The binder, a nanobody, covers a surface of a META domain-containing protein from Myroides that is made of several strands, a short helical stretch and nearby loops. All structures and outcomes here are computed predictions, and none comes from an experiment.

Target sequence: MILALTVSLFPSCGMEQPKDKSSKDNTSKQMDLLNKHDLEGTFFKAVAQDSLQVVAISKKGIVYSSSKPNQKIIFPFVEPLIEGESRVYKSSTKHEEIEIVIYEDETARDFFDGRFDHSVAVSLTKKQEMKDEIIDFACFGHYLYDNSLSGNWVFQSYEGKRVEELGINQIPLICIDINTRSFSGSGGNHMIYGDIRCEGDSIYFKIILSPEYVTDMYQREKELLAVLDSCDRYEIKGEYLVLFEGMTQKLTFVRDAYSL

Starting nanobody: QVQLVESGGGLVQPGGSLRLSCAASGFTVSTAIMAWFRQAPGKEREGVSWLSASGDTTTYVDSVKDRFTISRHNANNTVYLQMNMLKPEDTAIYYCAAAFVRYDGDTPIARIYWGQGTQVTVSS

Co-folded model of the target and the binder:
Amino acid sequence: MILALTVSLFPSCGMEQPKDKSSKDNTSKQMDLLNKHDLEGTFFKAVAQDSLQVVAISKKGIVYSSSKPNQKIIFPFVEPLIEGESRVYKSSTKHEEIEIVIYEDETARDFFDGRFDHSVAVSLTKKQEMKDEIIDFACFGHYLYDNSLSGNWVFQSYEGKRVEELGINQIPLICIDINTRSFSGSGGNHMIYGDIRCEGDSIYFKIILSPEYVTDMYQREKELLAVLDSCDRYEIKGEYLVLFEGMTQKLTFVRDAYSL
Amino acid sequence: QVQLVESGGGLVQPGGSLRLSCAASGFTVSTAIMAWFRQAPGKEREGVSWLSASGDTTTYVDSVKDRFTISRHNANNTVYLQMNMLKPEDTAIYYCAAAFVRYDGDTPIARIYWGQGTQVTVSS
């Protein structure tokens, strides 16, 4: 009989208990419950091994959740500070402060069954009348979008034909910021920008063009942007971003190593 | 300095039992996620069992569930893996691991620490 455990996970003010806490994979069930309550657009998520504590980051807020005691605190979103190899989020409410330090750690994959590739330190301070309560814990997480997508990408080829062969006078480029799910850049002659949606190796560019100056020389730009709009999958191969339509490789970009 | 020292490995017959110990120093085991991993000959290292910092949650890979039990004894800062009904496929080097927050100046950083390993051999 496990009913007492489910009652203890809820606030005392009458919230309903989760209906399907089975015994086989309690950690996975608690993860699923907490995931159902994520803010729209969550792009980073980290959990303690046992899912008693979870942090989730979106542009709409930074969510700390705990199942024991059952609580949820939503902090305002802040832009991260880059400190060496770490991304640091510091945010507060009236009564709490949180610091989240994220860095890439390939050894984290070995530690939590291959799902996570970032180590995360969380320091939560709850302000109290007598003495502040400080809770530090290690957890592990991943971007829900591939962070290696972020960066400046210079167009190299379309279906194996390099830019020189395509009659493009000005080389297209895109700057991807996967943390904001956005991109900007140039299709050659026009400024472009818009949104990116990713899941696993799936990708979709929602392209918005600036007002257009149409000439015969711009036809190749329109064709290239239509191909970009049709791509639905990607791979990062070293310094290359490869975009696909289904199984067909369509576009290749190279990472701009010399942005000054 | 953080150290994890495993002991209790050895040779055992199929169906036998062993208890591995992981003596920790430089941190307190009740502040860390504690875990056991193993690496069989010619294979990648794999997780076996995890114990939450609170001590309330244990997790096991399916192949050892109901046979292995992770536990800790806070007073002597030691984590254990009780291994029962051992099978030849349990033959491996077993590693203790810990993950916890340490400060680098004012910055909290999560680190994973590993022991040197102890050999378990299950053979008739």
């Amino acid at each position: 009989m496990i009913l007492a455990l489910t009652v203890s996970l809820f606030p005392s003010c009458g919230m309903e208990q989760p209906k399907d806490k089975s015994s086989k994979d309690n950690t996975s069930k608690q993860m699923d419950l907490l995931n159902k309550h994520d803010l729209e657009g969550t792009f980073f998520k980290a959990v303690a091994q046992d899912s008693l504590q979870v942090v989730a980051i979106s542009k709409k807020g930074i969510v700390y959740s705990s199942s024991k005691p059952n609580q949820k605190i939503i902090f305002p979103f802040v832009e991260p500070l880059i400190e060496g190899e770490s991304r640091v989020y510091k945010s507060s409410t009236k009564h709490e402060e949180i610091e989240i330090v994220i860095y890439e750690d390939e050894t984290a994959r070995d530690f939590f069954d291959g799902r996570f590739d970032h180590s995360v330190a969380v320091s939560l301070t709850k302000k109290q009348e007598m003495k502040d309560e400080i809770i530090d814990f290690a957890c592990f997480g991943h971007y829900l979008y591939d962070n290696s997508l972020s960066g400046n990408w210079v167009f190299q080829s379309y279906e194996g034909k390099r830019v020189e062969e395509l009659g493009i006078n000005q080389i297209p480029l895109i700057c991807i910021d996967i943390n904001t799910r956005s991109f900007s850049g140039s299709g050659g002659n026009h400024m472009i920008y818009g949104d990116i949606r990713c899941e696993g190796d799936s990708i979709y560019f929602k392209i918005i063009l600036s007002p257009e100056y149409v000439t015969d020389m711009y036809q190749r730009e329109k064709e290239l942007l239509a191909v970009l709009d049709s791509c639905d999958r990607y791979e990062i191969k070293g310094e290359y971003l490869v975009l696909f339509e289904g199984m067909t490789q369509k576009l290749t970009f190279v990472r701009d190593a010399y942005s000054l | 300095q953080v150290q994890l020292v495993e002991s209790g490995g050895g040779l055992v017959q199929p169906g036998g039992s062993l208890r591995l110990s992981c003596a920790a120093s430089g941190f307190t085991v009740s502040t860390a996620i504690m875990a056991w991993f193993r690496q069989a000959p010619g294979k990648e290292r794999e997780g076996v069992s995890w114990l939450s910092a609170s001590g309330d949650t244990t997790t096991y890979v399916d192949s050892v569930k109901d046979r292995f039990t992770i536990s800790r004894h806070n007073a002597n800062n030691t984590v254990y893996l009780q291994m029962n009904m051992l099978k030849p496929e349990d033959t491996a080097i077993y590693y203790c691991a810990a993950a916890f927050v340490r400060y680098d100046g004012d910055t909290p950083i999560a680190r994973i620490y590993w022991g040197q390993g102890t050999q378990v051999t299950v053979s008739s």

Numbering runs sequentially along each chain rather than by an antibody scheme. Every replacement is made in the binder's current lead, initially the starting nanobody.

## Mutant 1

Problem: What do D106G and I109Y, both in CDR3, do together?

Solution: Predicted binding is improved. D106 only grazes target E99, and glycine makes no lasting contact. I109 brushes target Y103 and A121, whereas the larger tyrosine packs against target V101 and Y103. Binder S54 also gains a hydrogen bond to target D50, and binder A110 reaches target S119. Added packing or removing an acid near E99 could each help. Both replacements enter the current lead.

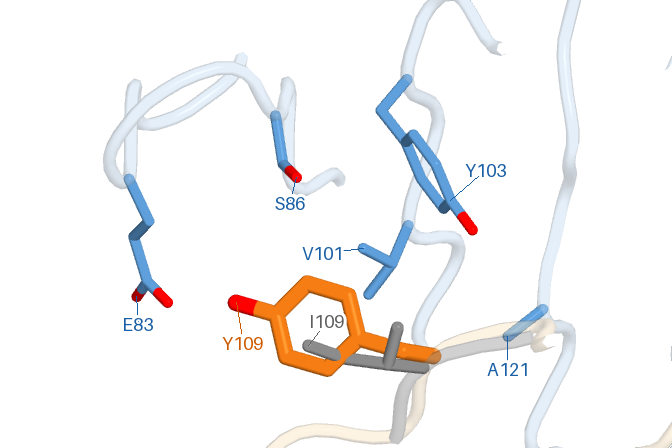
I109Y near target V101, Y103 and A121, with the old side chain gray, the new one orange and target residues blue. In every panel, a dashed line is a polar contact in that particular model; some don't hold up in repeat predictions, and the text doesn't count them.

## Mutant 2

Problem: How does S52K in CDR2 fare alongside P108A in CDR3?

Solution: Predicted binding is sharply reduced, with no reliable placement. S52 lies against target Q49 and D50, hydrogen-bonding to Q49 through its backbone, while P108 rests on target E99 and V101. Lysine may crowd the first site, or alanine may loosen CDR3.

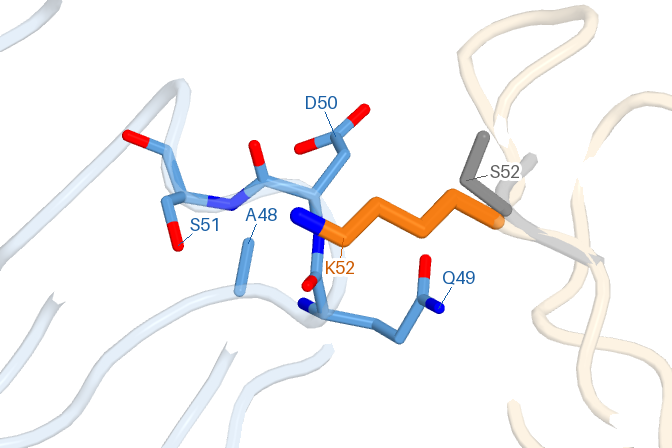
S52K overlaid on the lead's pose, near target Q49 and D50.

## Mutant 3

Problem: What follows from Y103N and Y109L in CDR3?

Solution: The pair greatly reduces predicted binding and leaves the pose uncertain. Binder Y103 hydrogen-bonds to target S123 and D136, and Y109 covers target V101 and Y103. Both aromatic rings are removed, so either loss could be responsible.

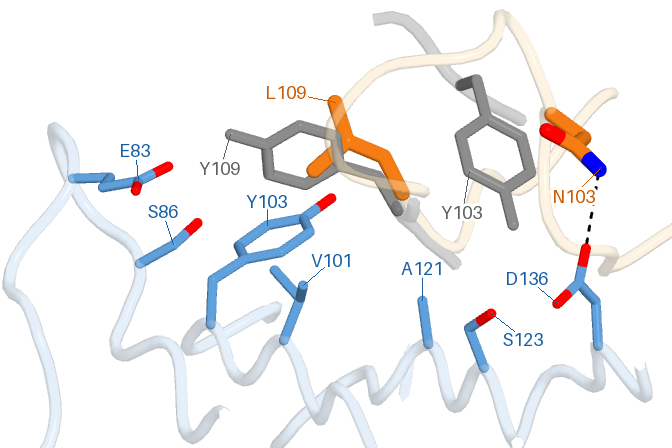
Y103N and Y109L near target V101, Y103, S123 and D136.

## Mutant 4

Problem: What happens with T59S in CDR2 and Y109F in CDR3?

Solution: Predicted binding is much reduced, and no convincing complex emerges. T59 hydrogen-bonds to target Q49, and Y109 packs on target V101 and Y103. Serine keeps the hydroxyl and phenylalanine keeps the ring, so these contacts do not readily explain the drop.

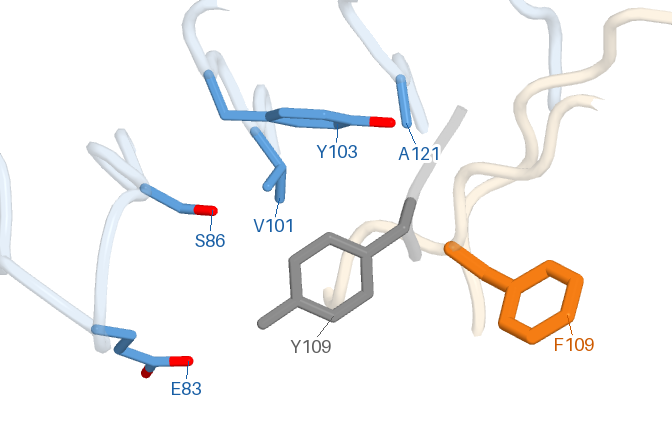
Y109F overlaid on the lead's pose, near target V101 and Y103.

## Mutant 5

Problem: What is the effect of A97M at the base of CDR3?

Solution: A large reduction in predicted binding follows, without a dependable pose. A97 sits against F111 on the target's helix, where there is probably too little room for methionine.

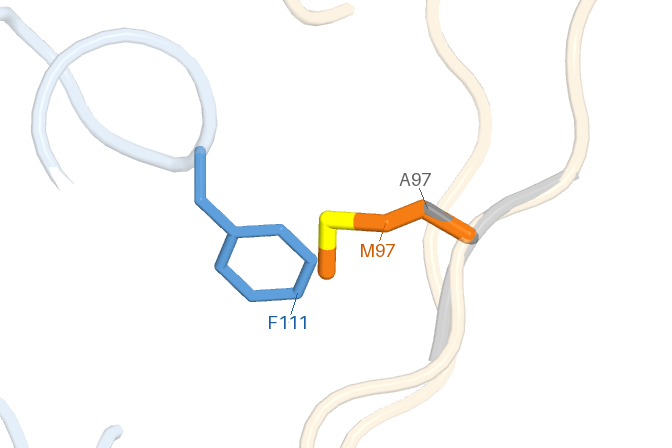
A97M overlaid on the lead's pose, beside target F111.

## Mutant 6

Problem: How does A110N in CDR3 affect the design?

Solution: It improves predicted binding. Asparagine keeps alanine's backbone hydrogen bond to target Y103 and its packing on target V120, A121 and A138. It adds hydrogen bonds to the backbones of target V120 and C139, which likely outweigh two lost contacts: its own with target S119, and binder I112's with target T107. A110N joins the current lead.

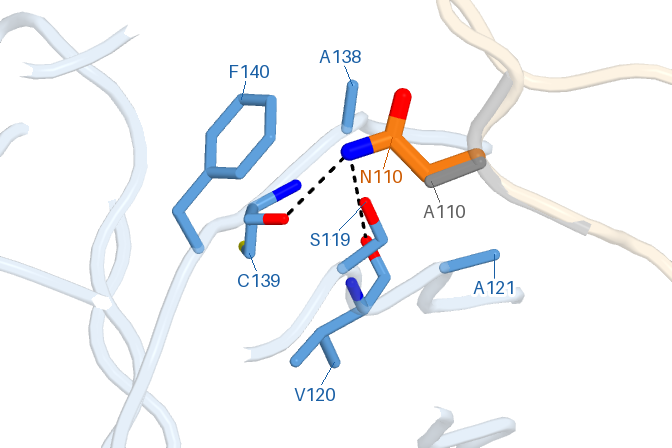
A110N among target V120, A121, A138 and C139.

## Mutant 7

Problem: What comes of pairing T31D in CDR1 with A99P in CDR3?

Solution: Predicted binding is heavily reduced, and the binder cannot be placed with confidence. T31 has no stable contact, while A99 nestles against target F111 and F140. Proline could distort the loop there, though the new charge may also contribute.

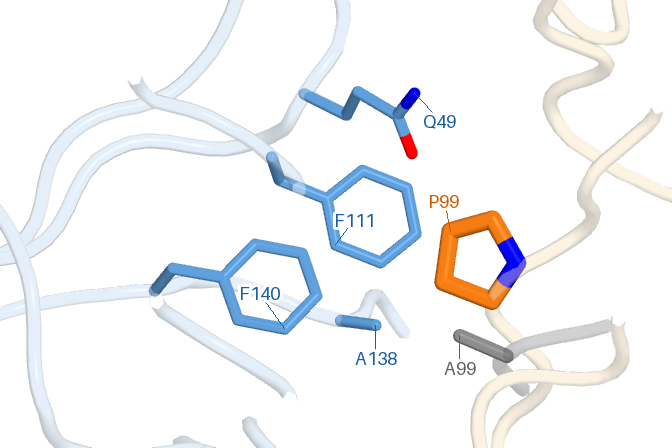
A99P near target F111 and F140.

## Mutant 8

Problem: How do V101T and N110Y in CDR3 perform?

Solution: Together they reduce predicted binding steeply, leaving no credible pose. Binder V101 packs on target A121, D136, F137 and A138, a largely nonpolar patch that may disfavor threonine's hydroxyl. Tyrosine, for its part, is probably too bulky to reproduce N110's hydrogen bonds to the target backbone.

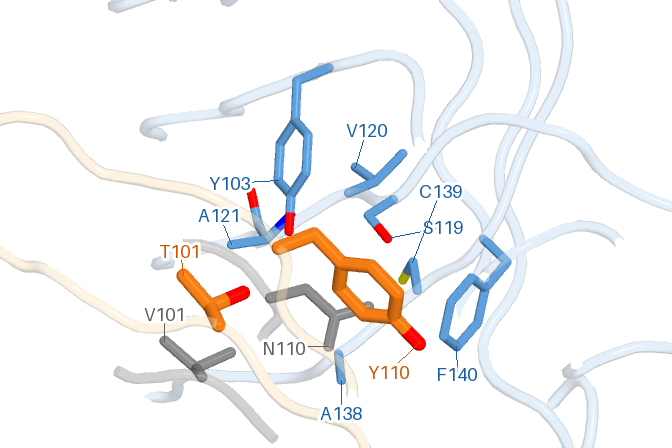
N110Y and V101T overlaid on the lead's pose, near target V120, A121, A138 and C139.

## Mutant 9

Problem: What does F100G in CDR3 do?

Solution: Predicted binding is greatly reduced, and the docking becomes unclear. F100 only skims target A138, so direct contact explains little. Its ring may support the loop's shape, which flexible glycine would hold less well.

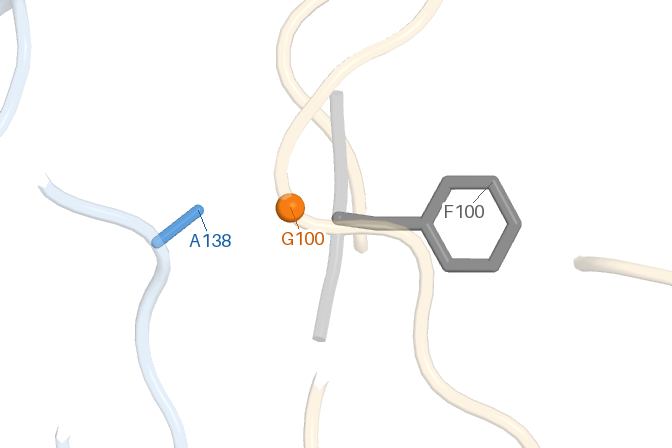
F100G overlaid on the lead's pose, near target A138.

## Mutant 10

Problem: What results from V101T with Y103H in CDR3?

Solution: The result is a large reduction in predicted binding, with no trustworthy pose. Threonine again brings a hydroxyl to the patch around target A121 and A138, while histidine shortens the residue that bonds to target S123 and D136. This pair alone cannot separate the two effects.

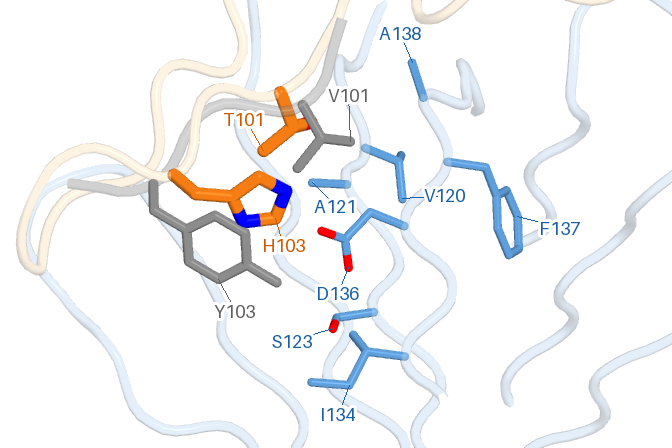
V101T and Y103H overlaid on the lead's pose, near target A121, S123, D136 and A138.

## Mutant 11

Problem: How does A99P fare by itself?

Solution: Predicted binding is again severely reduced and the pose unresolved, so T31D is not needed for the loss in mutant 7. Alanine fits against target F111 and F140. Proline, with its rigid ring and no backbone NH, plausibly disturbs that fit.

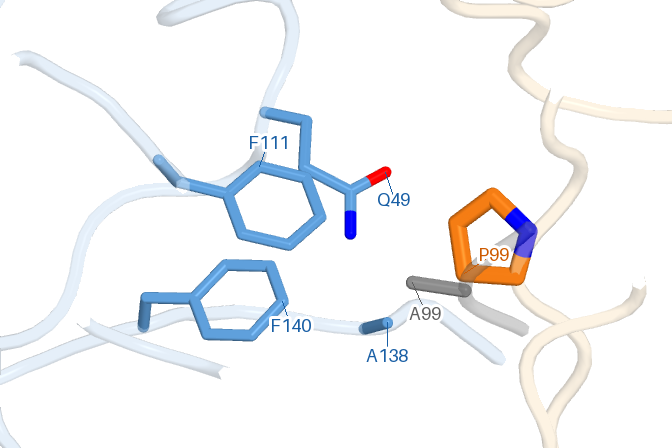
A99P beside target F111 and F140.

## Mutant 12

Problem: What do A97V and I112Q, at opposite ends of CDR3, do?

Solution: They reduce predicted binding drastically, and no clear pose remains. A97 touches target F111, and I112 packs on target A108, F111 and F140. Branched valine may crowd this hydrophobic cluster, or polar glutamine may suit it poorly.

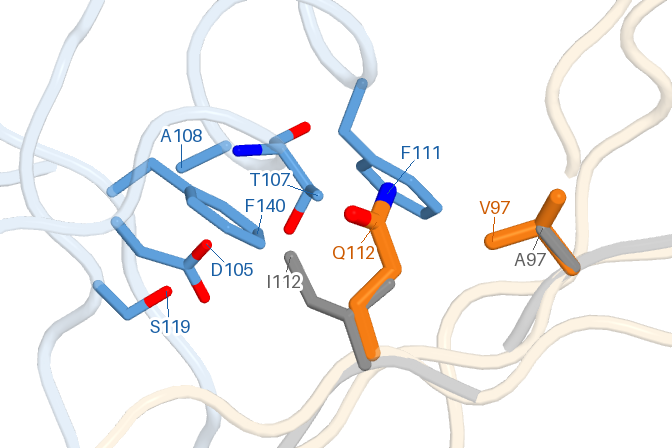
A97V and I112Q overlaid on the lead's pose, near target A108, F111 and F140.

## Mutant 13

Problem: What does Y103H do on its own?

Solution: Predicted binding is essentially unchanged. Histidine keeps the packing and hydrogen bond with target D136 but loses the bond to target S123, which binder P108 now touches. The S123 bond therefore seems dispensable, and V101T becomes the likelier cause of the loss in mutant 10. The current lead keeps tyrosine.

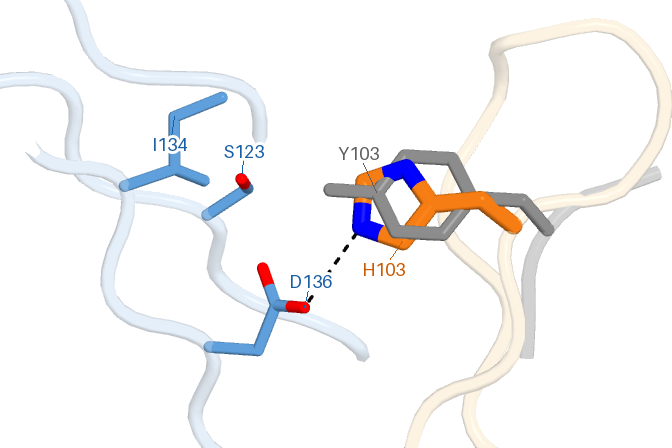
Y103H near target S123, I134 and D136.

## Mutant 14

Problem: How does the design respond to R111Y in CDR3?

Solution: Predicted binding is strongly reduced, and the binder shifts position. R111 only glances off target Y103, and tyrosine finds no steady partner. These contacts do not account for so large an effect.

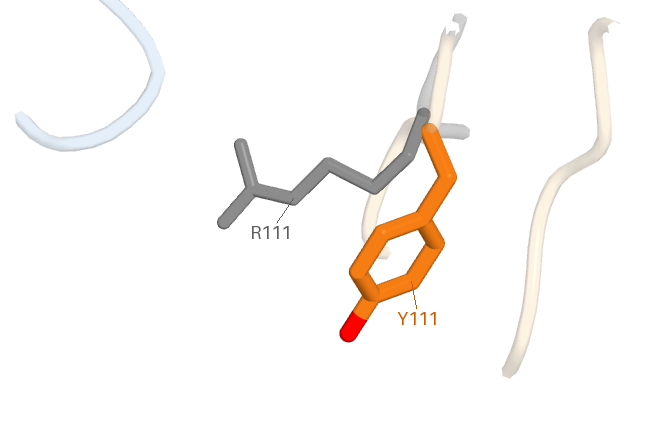
R111Y with the old binder overlaid on the new pose, and no target residue close enough to draw.

## Mutant 15

Problem: What is the outcome of Y103L?

Solution: Leucine greatly reduces predicted binding and yields no reliable pose. Tyrosine and histidine both offer target D136 a flat ring and a hydrogen bond. Leucine offers neither, suggesting that one or both matter.

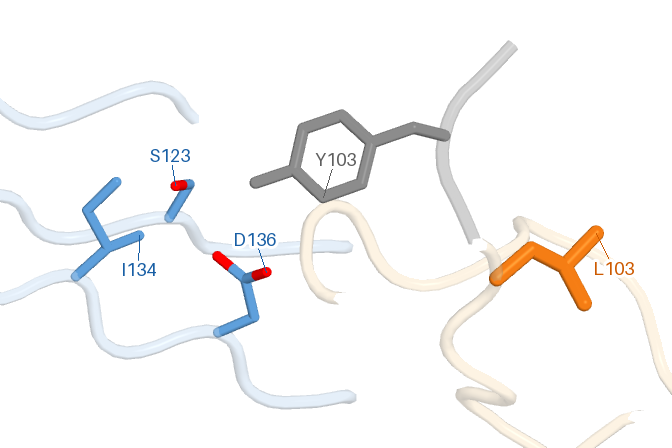
Y103L overlaid on the lead's pose, near target S123 and D136.

## Mutant 16

Problem: What happens with V101H?

Solution: Predicted binding is far reduced, with the placement in doubt. Valine lies snugly on target A121, D136, F137 and A138, and histidine is probably too large and polar for that space.

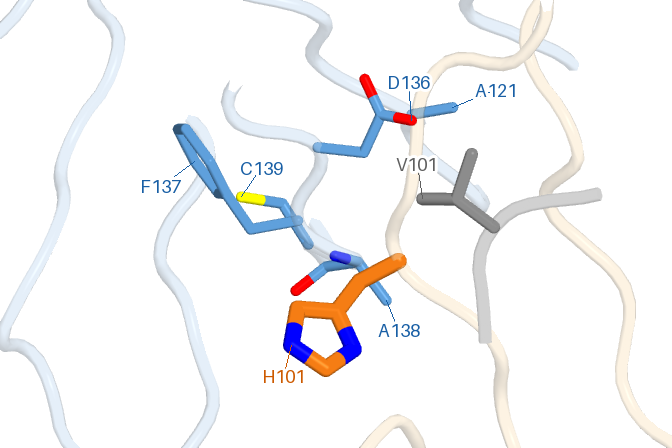
V101H overlaid on the lead's pose, near target A121, D136, F137 and A138.

## Mutant 17

Problem: How does V101K fare?

Solution: Here too predicted binding is sharply reduced, and no firm pose appears. Lysine could in principle pair with target D136, but it gives up valine's compact packing on target A121 and A138. Like the threonine and histidine mutants, it suggests a preference for a small nonpolar residue.

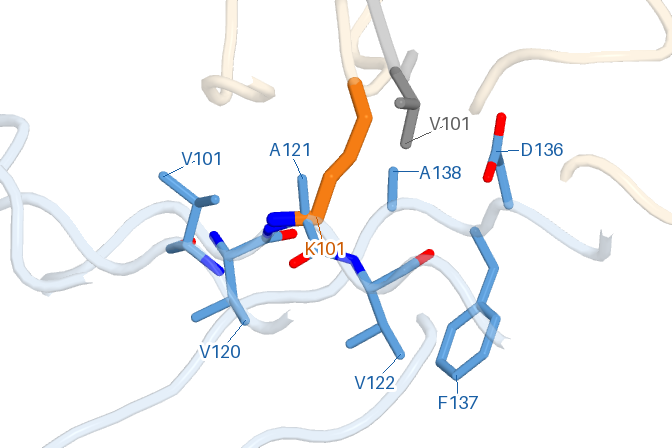
V101K overlaid on the lead's pose, near target A121, D136 and A138.

## What the target wants

The best design is mutant 6, carrying D106G, I109Y and A110N. Its predicted binding is greatly improved over the start, with moderate confidence in the modelled interface.

Final nanobody: QVQLVESGGGLVQPGGSLRLSCAASGFTVSTAIMAWFRQAPGKEREGVSWLSASGDTTTYVDSVKDRFTISRHNANNTVYLQMNMLKPEDTAIYYCAAAFVRYDGGTPYNRIYWGQGTQVTVSS

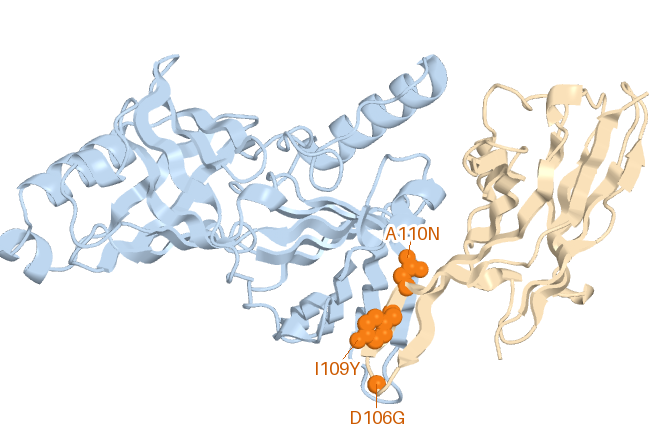
The final complex, with the target pale blue, the binder pale orange and side chains that differ from the start as orange spheres.

The predictions favor close hydrophobic packing around target F111 and F140. Binder I33, A35, F37 and W50 meet F111, joined by small alanines at 97 and 99 and nonpolar I112. At the edge, binder S54 and T59 hydrogen-bond to target D50 and Q49, respectively.

Along the target's strands, they favor compact valine at binder position 101 and a hydrogen-bonding ring, tyrosine or histidine, at 103 facing target D136. Asparagine at 110 bonds to the target backbone, and tyrosine at 109, introduced together with G106, covers target V101 and Y103.

They disfavor, in the binder, bulk at 97, proline at 99, polar or long side chains at 101 and leucine at 103. F100 and R111 are best kept despite their scant contact with the target, since replacing either alone greatly reduces predicted binding.